Client: My target is a DUF2442 domain-containing protein from Bacteroidota, possibly just one domain of it: MGENTRAKDKGEKRKNHQKNVNLQVVTAKWIEGYKIQIGFNDVSQQLVDFGPYLATHSHPYIDPYKELDQFKTFHIDRGNLVWGEDWDMIFPTWKLHRGYL

My starting design is a nanobody, numbered sequentially along the chain: QVQLQESGGGLVQAGGSLTLSCAVSGLTDDVLAMGWFRQAPGKEREFVAAILVIAGRTYYTDSVKGRFTISRDNAKNTVFLQMNSLKPEDTAVYYCAASDDILAFLNGLYRGIDYWGQGTQVTVSS

Backbone model:
């Protein structure tokens, strides 16, 4: 049987449930540093700081986006905030919606 | 809730092929990636292959590149792992996995995976 790994980092997140809406990112504007103001299809907004995530995670696909000029190249694709044409770096919309990663 | 059920495991001779299937139900918008891990006796569970749910980009651990192919069906209800040119070293329990974190796959951080199937045994005889 597979390991019953508790989704510990996600236990609190899933309480912020989908409210009959397939959450989509509809706007995104760089503000400063690694902060992006993000608007969603439920008319809510969040200012999300990506700095802490980038400081604690590493992979060849995400490391280039630690350079600020590369970080600022994000775009919206099919309701998701993405970096790179091949989705080199992506984040679940529910975490963006709760305001922290 | 996302539910995953693997099938297609079995006994095969070295050089042979198998296709694993993962039936997926309850898929939610917070699942960004799906894929496969495997666990050989006495070893830690290790990343094999992953696919991004929306973009369809695929990823493979080095030891399976060129031999294994991950895909999804058009209805998005099934994830496949086509395994060709099988080697005894591929012997393991294979687990279907789903997560909101692609790095959990790519960096082998199986404790960060949100959803698991129950596993299917693949045995490759020499």

How does it sit?

Consultant: The structures and binding changes here all come from computation, not measurement. The binder's CDR1 lays D30 against target W94, and L32 against target I90, F91 and P92. In CDR2, L52 meets target I90, I54 and A55 meet W87, and R57 and Y59 meet Y61, with R57 also bonding to D86 and D88. In CDR3, L103, L106 and N107 cover the target's loop from H57 to Y61, while D100 and D114 pair with its K10.

Client: Does the I54E variant hold onto the target as well as the starting design?

Consultant: No, it is predicted to hold on far less well. The binder's I54 lies against target R78 and W87, whereas glutamate keeps only W87 and forms no salt bridge with the arginine. A charge probably suits this aromatic surface poorly.

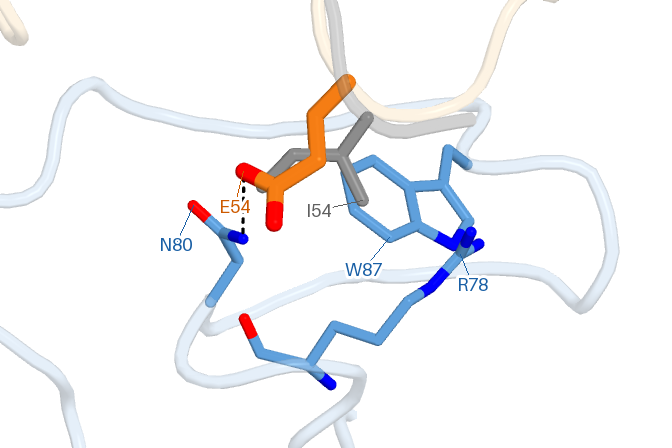
I54E near target R78, N80 and W87, with the old side chain gray, the new one orange and target residues blue. Throughout, dashed lines are the polar contacts of just the one model drawn; the text counts only contacts that most of the models share.

Client: If the binder carried R111K, would its binding get stronger?

Consultant: No, predicted binding stays about the same. This CDR3 arginine only grazes target R6, and lysine finds no lasting partner. The pose shifts, but there seems little to lose here. The starting design remains the running best.

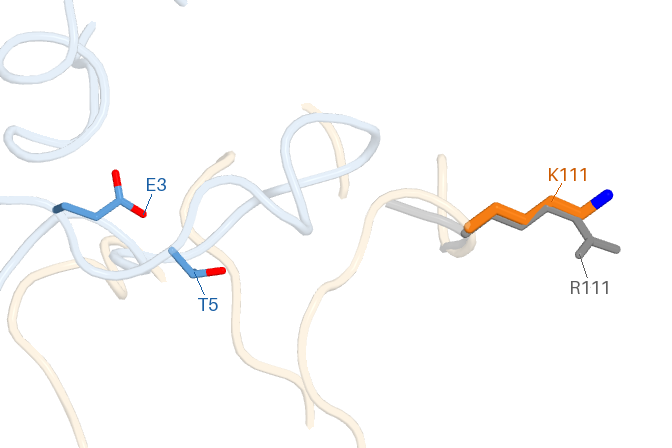
R111K with target E3 and T5.

Client: Suppose Y59K were present. Would this become a poorer binder?

Consultant: Yes, a far poorer one in the prediction. Like tyrosine, lysine touches target Y61, and it adds a hydrogen bond to the D86 backbone and a salt bridge with D88. But the pose shifts, and the binder's R57 loses Y61 and its own bond to that backbone. The lysine may be competing with its neighbour.

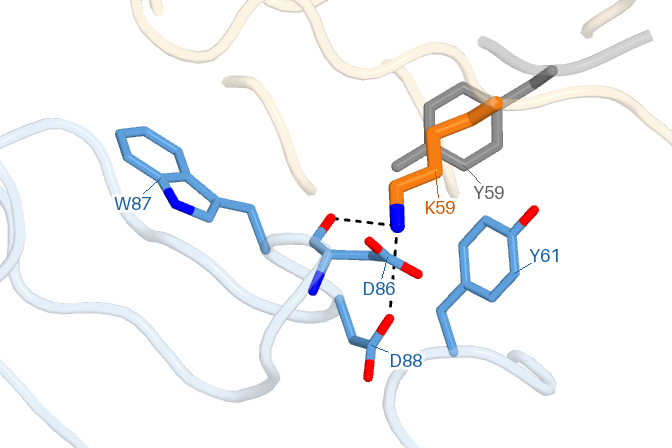
Y59K with target Y61, D86, W87 and D88.

Client: Does L52I leave binding intact?

Consultant: No, it is predicted to impair binding. Either side chain rests on target I90, so the contacts don't explain the loss. Branching closer to the backbone may fit CDR2 less comfortably.

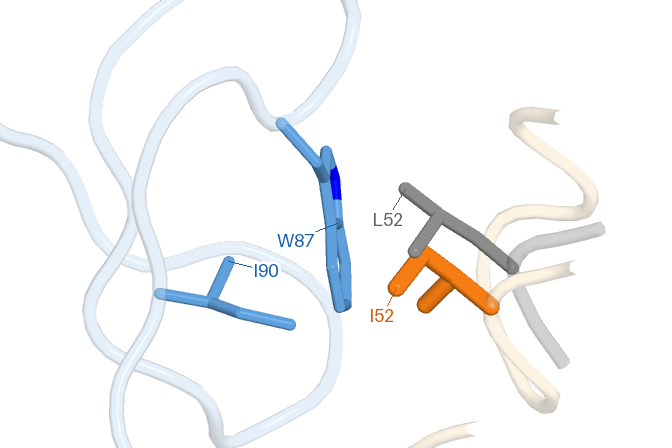
L52I with target W87 and I90.

Client: Would you expect L103M to destabilise the complex?

Consultant: Yes, I would expect it to. The binder's leucine sits against target H57 and H59, and methionine trades H57 for I62. The pose moves and the binder's N107 loses its hydrogen bond to the target's S58 backbone, so leucine's shape may help seat CDR3.

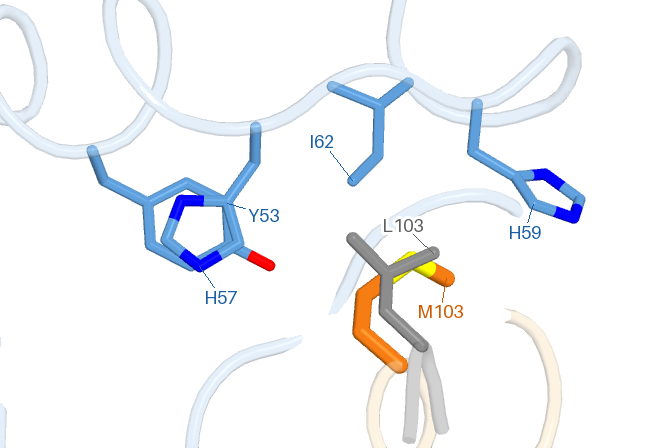
L103M with target Y53, H57, H59 and I62.

Client: Does the N107T variant hold on as well as the running best?

Consultant: No, its predicted hold is weaker. Asparagine hydrogen-bonds to the target's S58 backbone, while threonine merely brushes H59. The shorter side chain probably cannot reach far enough to make that bond.

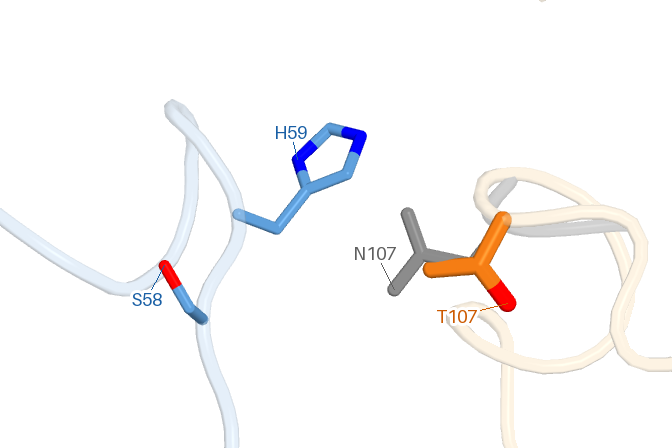
N107T with target S58 and H59.

Client: With D29G and I54F together, would binding get stronger?

Consultant: No, it is predicted to weaken sharply. The binder's D29 only skims target V21, N22 and L23, and glycine skims just V21. Phenylalanine at 54 keeps target W87, but swaps packing against R78 for a hydrogen bond through its own backbone. The ring may be too bulky, or glycine may loosen CDR1; I can't separate the two.

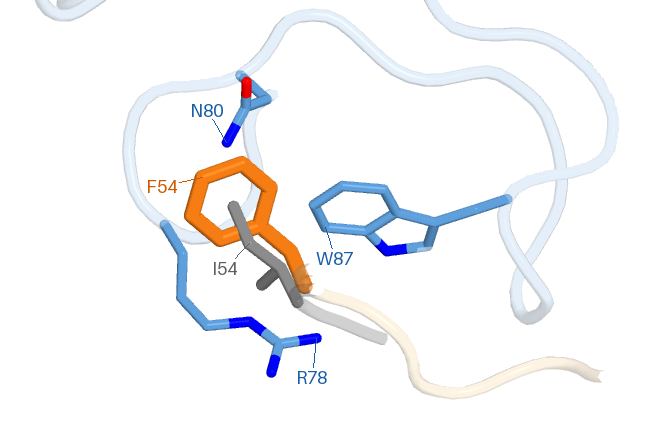
I54F with target R78, N80 and W87.

Client: Suppose R57D were present. Would that make a poorer binder?

Consultant: Yes, far poorer by prediction, and the variant cannot be placed reliably on the target. Arginine lies against target Y61 and D86, bonds to the D86 backbone and pairs with D88. Aspartate would presumably be repelled by that acidic patch, though its contacts are unknown.

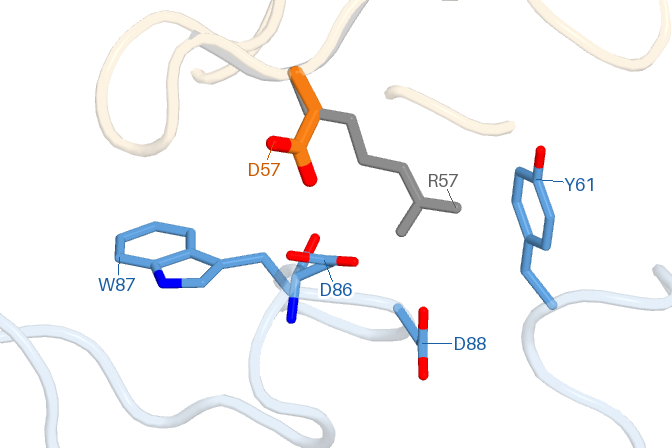
R57D laid onto the earlier design's pose, with target Y61, D86, W87 and D88.

Client: Do A104D and D114N together leave binding intact?

Consultant: Yes, and they are predicted to improve it, so this design becomes the running best and both carry forward. Binder position 104 has no stable target contact before or after, and N114 gives up the salt bridge with target K10. The pose shifts: the binder's D29 pairs with target R14 and its D101 hydrogen-bonds to Y53, while its L52 leaves I90 and its D100 loses a bond to W94. The benefit may be indirect, and neither mutation can be credited alone.

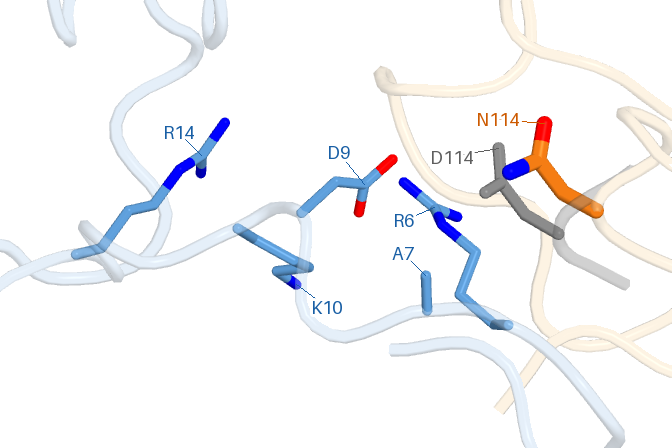
D114N with target R6, A7, D9, K10 and R14.

Client: Would you expect D29P to destabilise that complex?

Consultant: Yes, the modelled complex is less stable. The binder loses its salt bridge with target R14, proline makes no lasting contact, and the pose moves. Both the missing charge and proline's constraint on the CDR1 backbone could contribute.

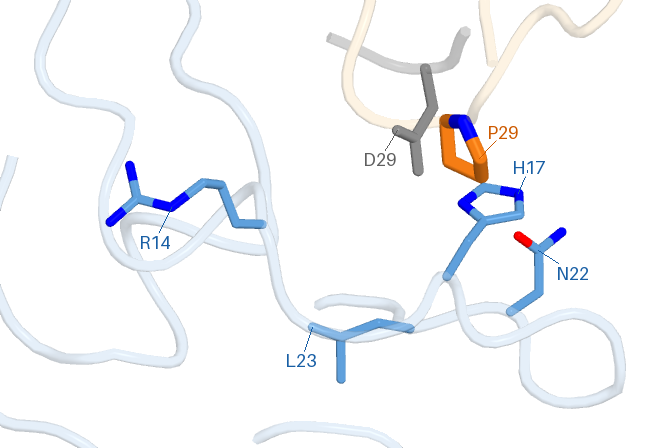
D29P with target R14, H17, N22 and L23.

Client: Does the Y59D variant still hold on as well?

Consultant: Yes, about as well in the prediction, and the running best stands. Aspartate keeps tyrosine's contact with target Y61 and adds a hydrogen bond to it. As the pose shifts, the binder's R57 loses its salt bridge with D88 but bonds to the W87 backbone, and its D100 and D104 pair with target K8. Gains and losses seem to cancel, so the ring is apparently dispensable here.

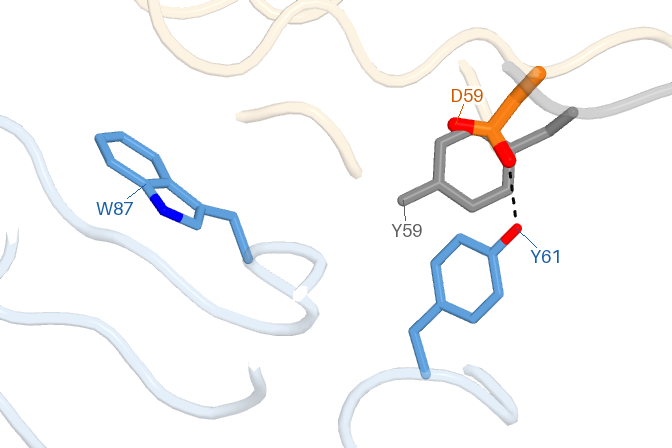
Y59D with target Y61 and W87.

Client: If the binder carried A55I, would its binding get stronger?

Consultant: Yes, it is predicted to get stronger, and A55I joins A104D and D114N in the running best. Alanine touches only target W87, while isoleucine reaches D86 too. The larger nonpolar side chain probably covers more of this loop without disturbing the binder's other contacts.

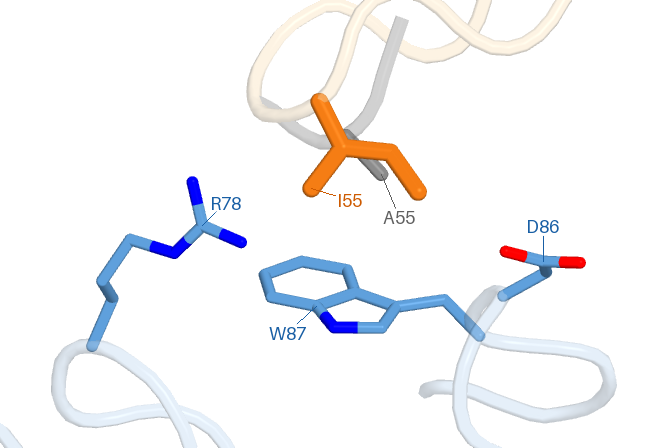
A55I with target R78, D86 and W87.

Client: Suppose D100N and N107G were both present. Would the binder be poorer?

Consultant: Yes, much poorer, as modelled. In the running best, D100 touches target P92 and forms a salt bridge with K95. Asparagine keeps P92 and meets W94, but loses the charge pair. Glycine at 107 drops the bond to the target's S58 backbone, and in the shifted pose the binder's D101 lets go of Y53. Either mutation could account for much of the loss.

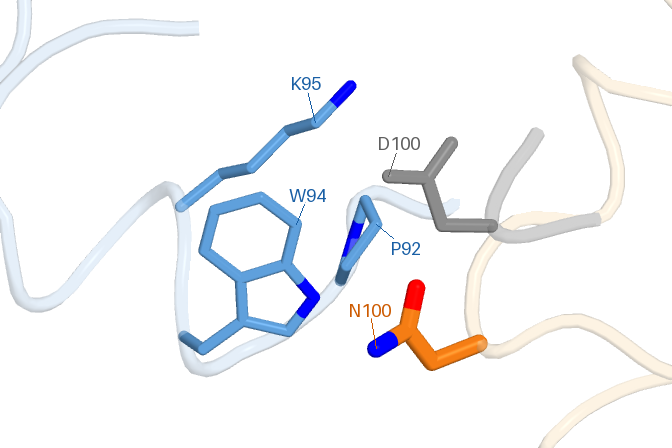
D100N with target P92, W94 and K95.

Client: Does L103F leave binding intact?

Consultant: No, predicted binding is impaired. The binder's leucine now nestles against target H57, H59 and I62. Phenylalanine gains Y61 and M89 but, like methionine, leaves H57. Fit seems to matter more here than touching additional residues.

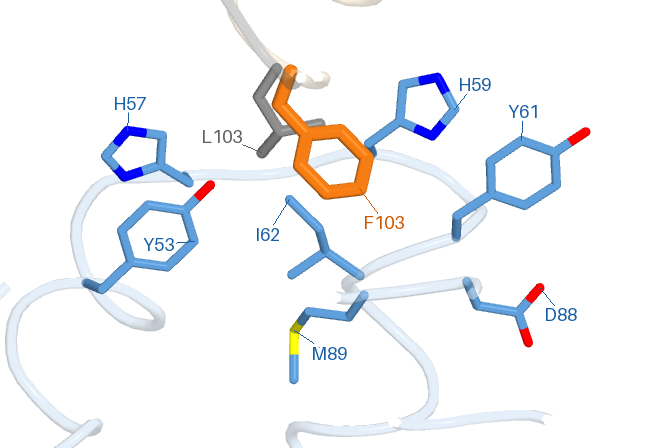
L103F with target Y53, H57, H59, Y61, I62, D88 and M89.

Client: Would you expect L32T to destabilise the complex?

Consultant: Yes, the prediction is a less stable complex. Leucine spans target I90, F91 and P92, and threonine keeps only P92. A smaller, more polar side chain probably leaves this hydrophobic stretch poorly covered.

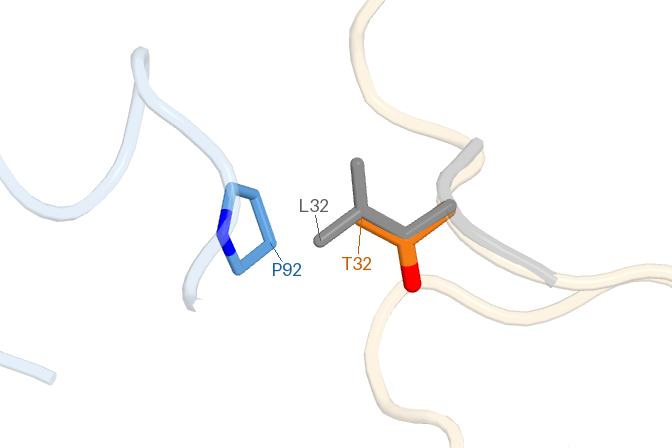
L32T near target P92, with the old binder laid onto the new pose.

Client: With L32F and R57W, does the binder hold on as well as before?

Consultant: No, its predicted hold is far weaker. Phenylalanine retains leucine's contacts with target I90, F91 and P92. Tryptophan still touches target D86, but loses Y61, the backbone hydrogen bond and the D88 salt bridge. The pose shifts, and the binder's I54 comes off W87. Losing the arginine is a plausible cause, though L32F may contribute.

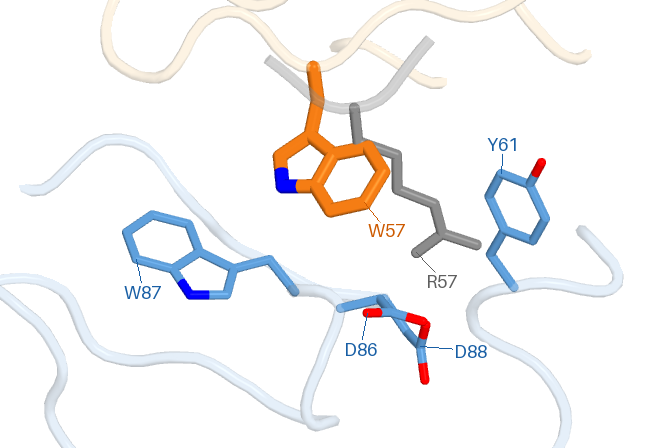
R57W with target Y61, D86, W87 and D88.

Client: Would N107H make binding stronger?

Consultant: No, it is predicted to weaken it greatly. Histidine replaces the bond to the target's S58 backbone with one to Y53, and leans on H57. The binder moves, its D30 leaving target W94 and its L32 leaving F91 and P92. The new local contacts seem to come at CDR1's expense.

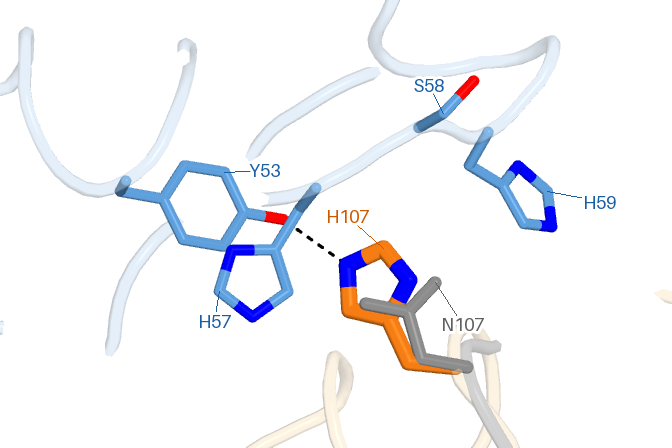
N107H near target Y53, H57, S58 and H59, with the old binder laid onto the new pose.

Client: Suppose D100E and L106M were present. Would this be a poorer binder?

Consultant: Yes, far poorer according to the prediction. Glutamate keeps the salt bridge with target K95 and trades P92 for packing and a hydrogen bond with W94. Methionine touches target H59 and Y61, just as leucine does. These contacts don't explain so large a drop, and I can't assign it to either mutation.

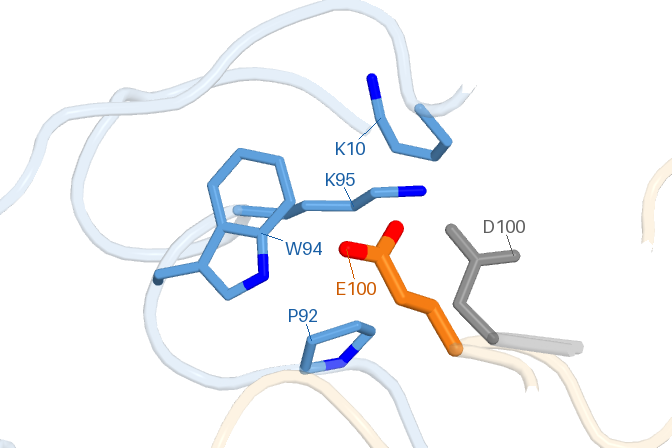
D100E with target K10, P92, W94 and K95.

Client: Do L103K and L106Y leave binding intact?

Consultant: No, predicted binding is severely impaired. Tyrosine at 106 keeps target H59 and Y61. Lysine at 103 keeps I62 but leaves H57 and H59 for Y53, F91 and a hydrogen bond to the I90 backbone. The pose shifts, and CDR1 loses target F91, P92 and W94. A charge among nonpolar residues may be costly, but so may the tyrosine's bulk.

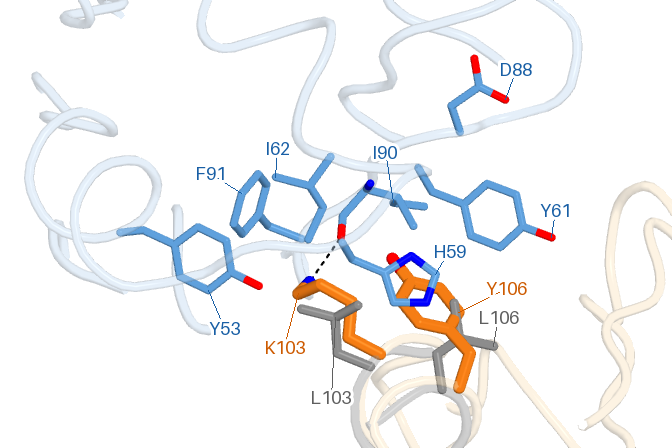
L103K and L106Y near target Y53, H59, Y61, I62, D88, I90 and F91, with the old binder laid onto the new pose.

Client: Which design is best overall?

Consultant: The one carrying A55I, A104D and D114N: QVQLQESGGGLVQAGGSLTLSCAVSGLTDDVLAMGWFRQAPGKEREFVAAILVIIGRTYYTDSVKGRFTISRDNAKNTVFLQMNSLKPEDTAVYYCAASDDILDFLNGLYRGINYWGQGTQVTVSS

It is predicted to bind far better than the starting design, and its modelled interface is confident.

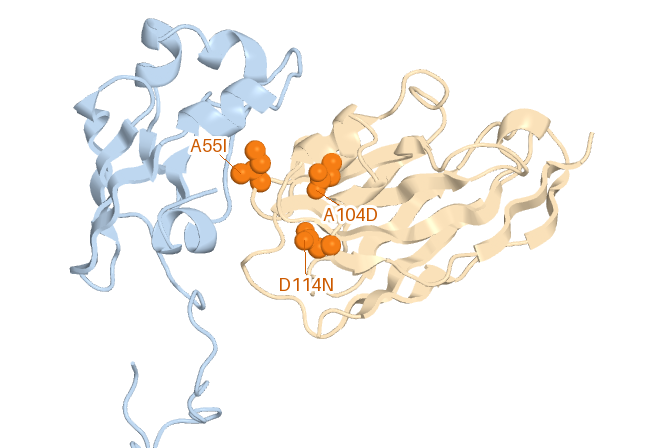
The whole final complex, with the target pale blue, the binder pale orange and side chains that differ from the start as orange spheres.

Client: So what does this target want from a binder?

Consultant: The predictions favor nonpolar side chains of well-matched shape: the binder's L32 over target I90, F91 and P92, its I54 and I55 against W87, and its L103 among H57, H59 and I62. They also prefer leucine to isoleucine at binder position 52.

Among polar contacts, they favor the binder's R57 at target D86 and D88, and its N107 at the S58 backbone. Its D29, which ends up bonded to the target's N22 backbone, fares better than proline. Keeping the binder's D100 by target K95 and its L106 by H59 and Y61 looks prudent, although those positions change only in paired mutations. The same caution applies to adopting A104D and D114N, which are supported only together. There is some freedom at binder position 111, and aspartate is tolerated at 59.

The predictions argue against an acid at binder positions 54 or 57, lysine at 59, threonine at 32, and methionine or phenylalanine at 103. Above all, avoid gaining a new contact by displacing those that already seat the binder's loops.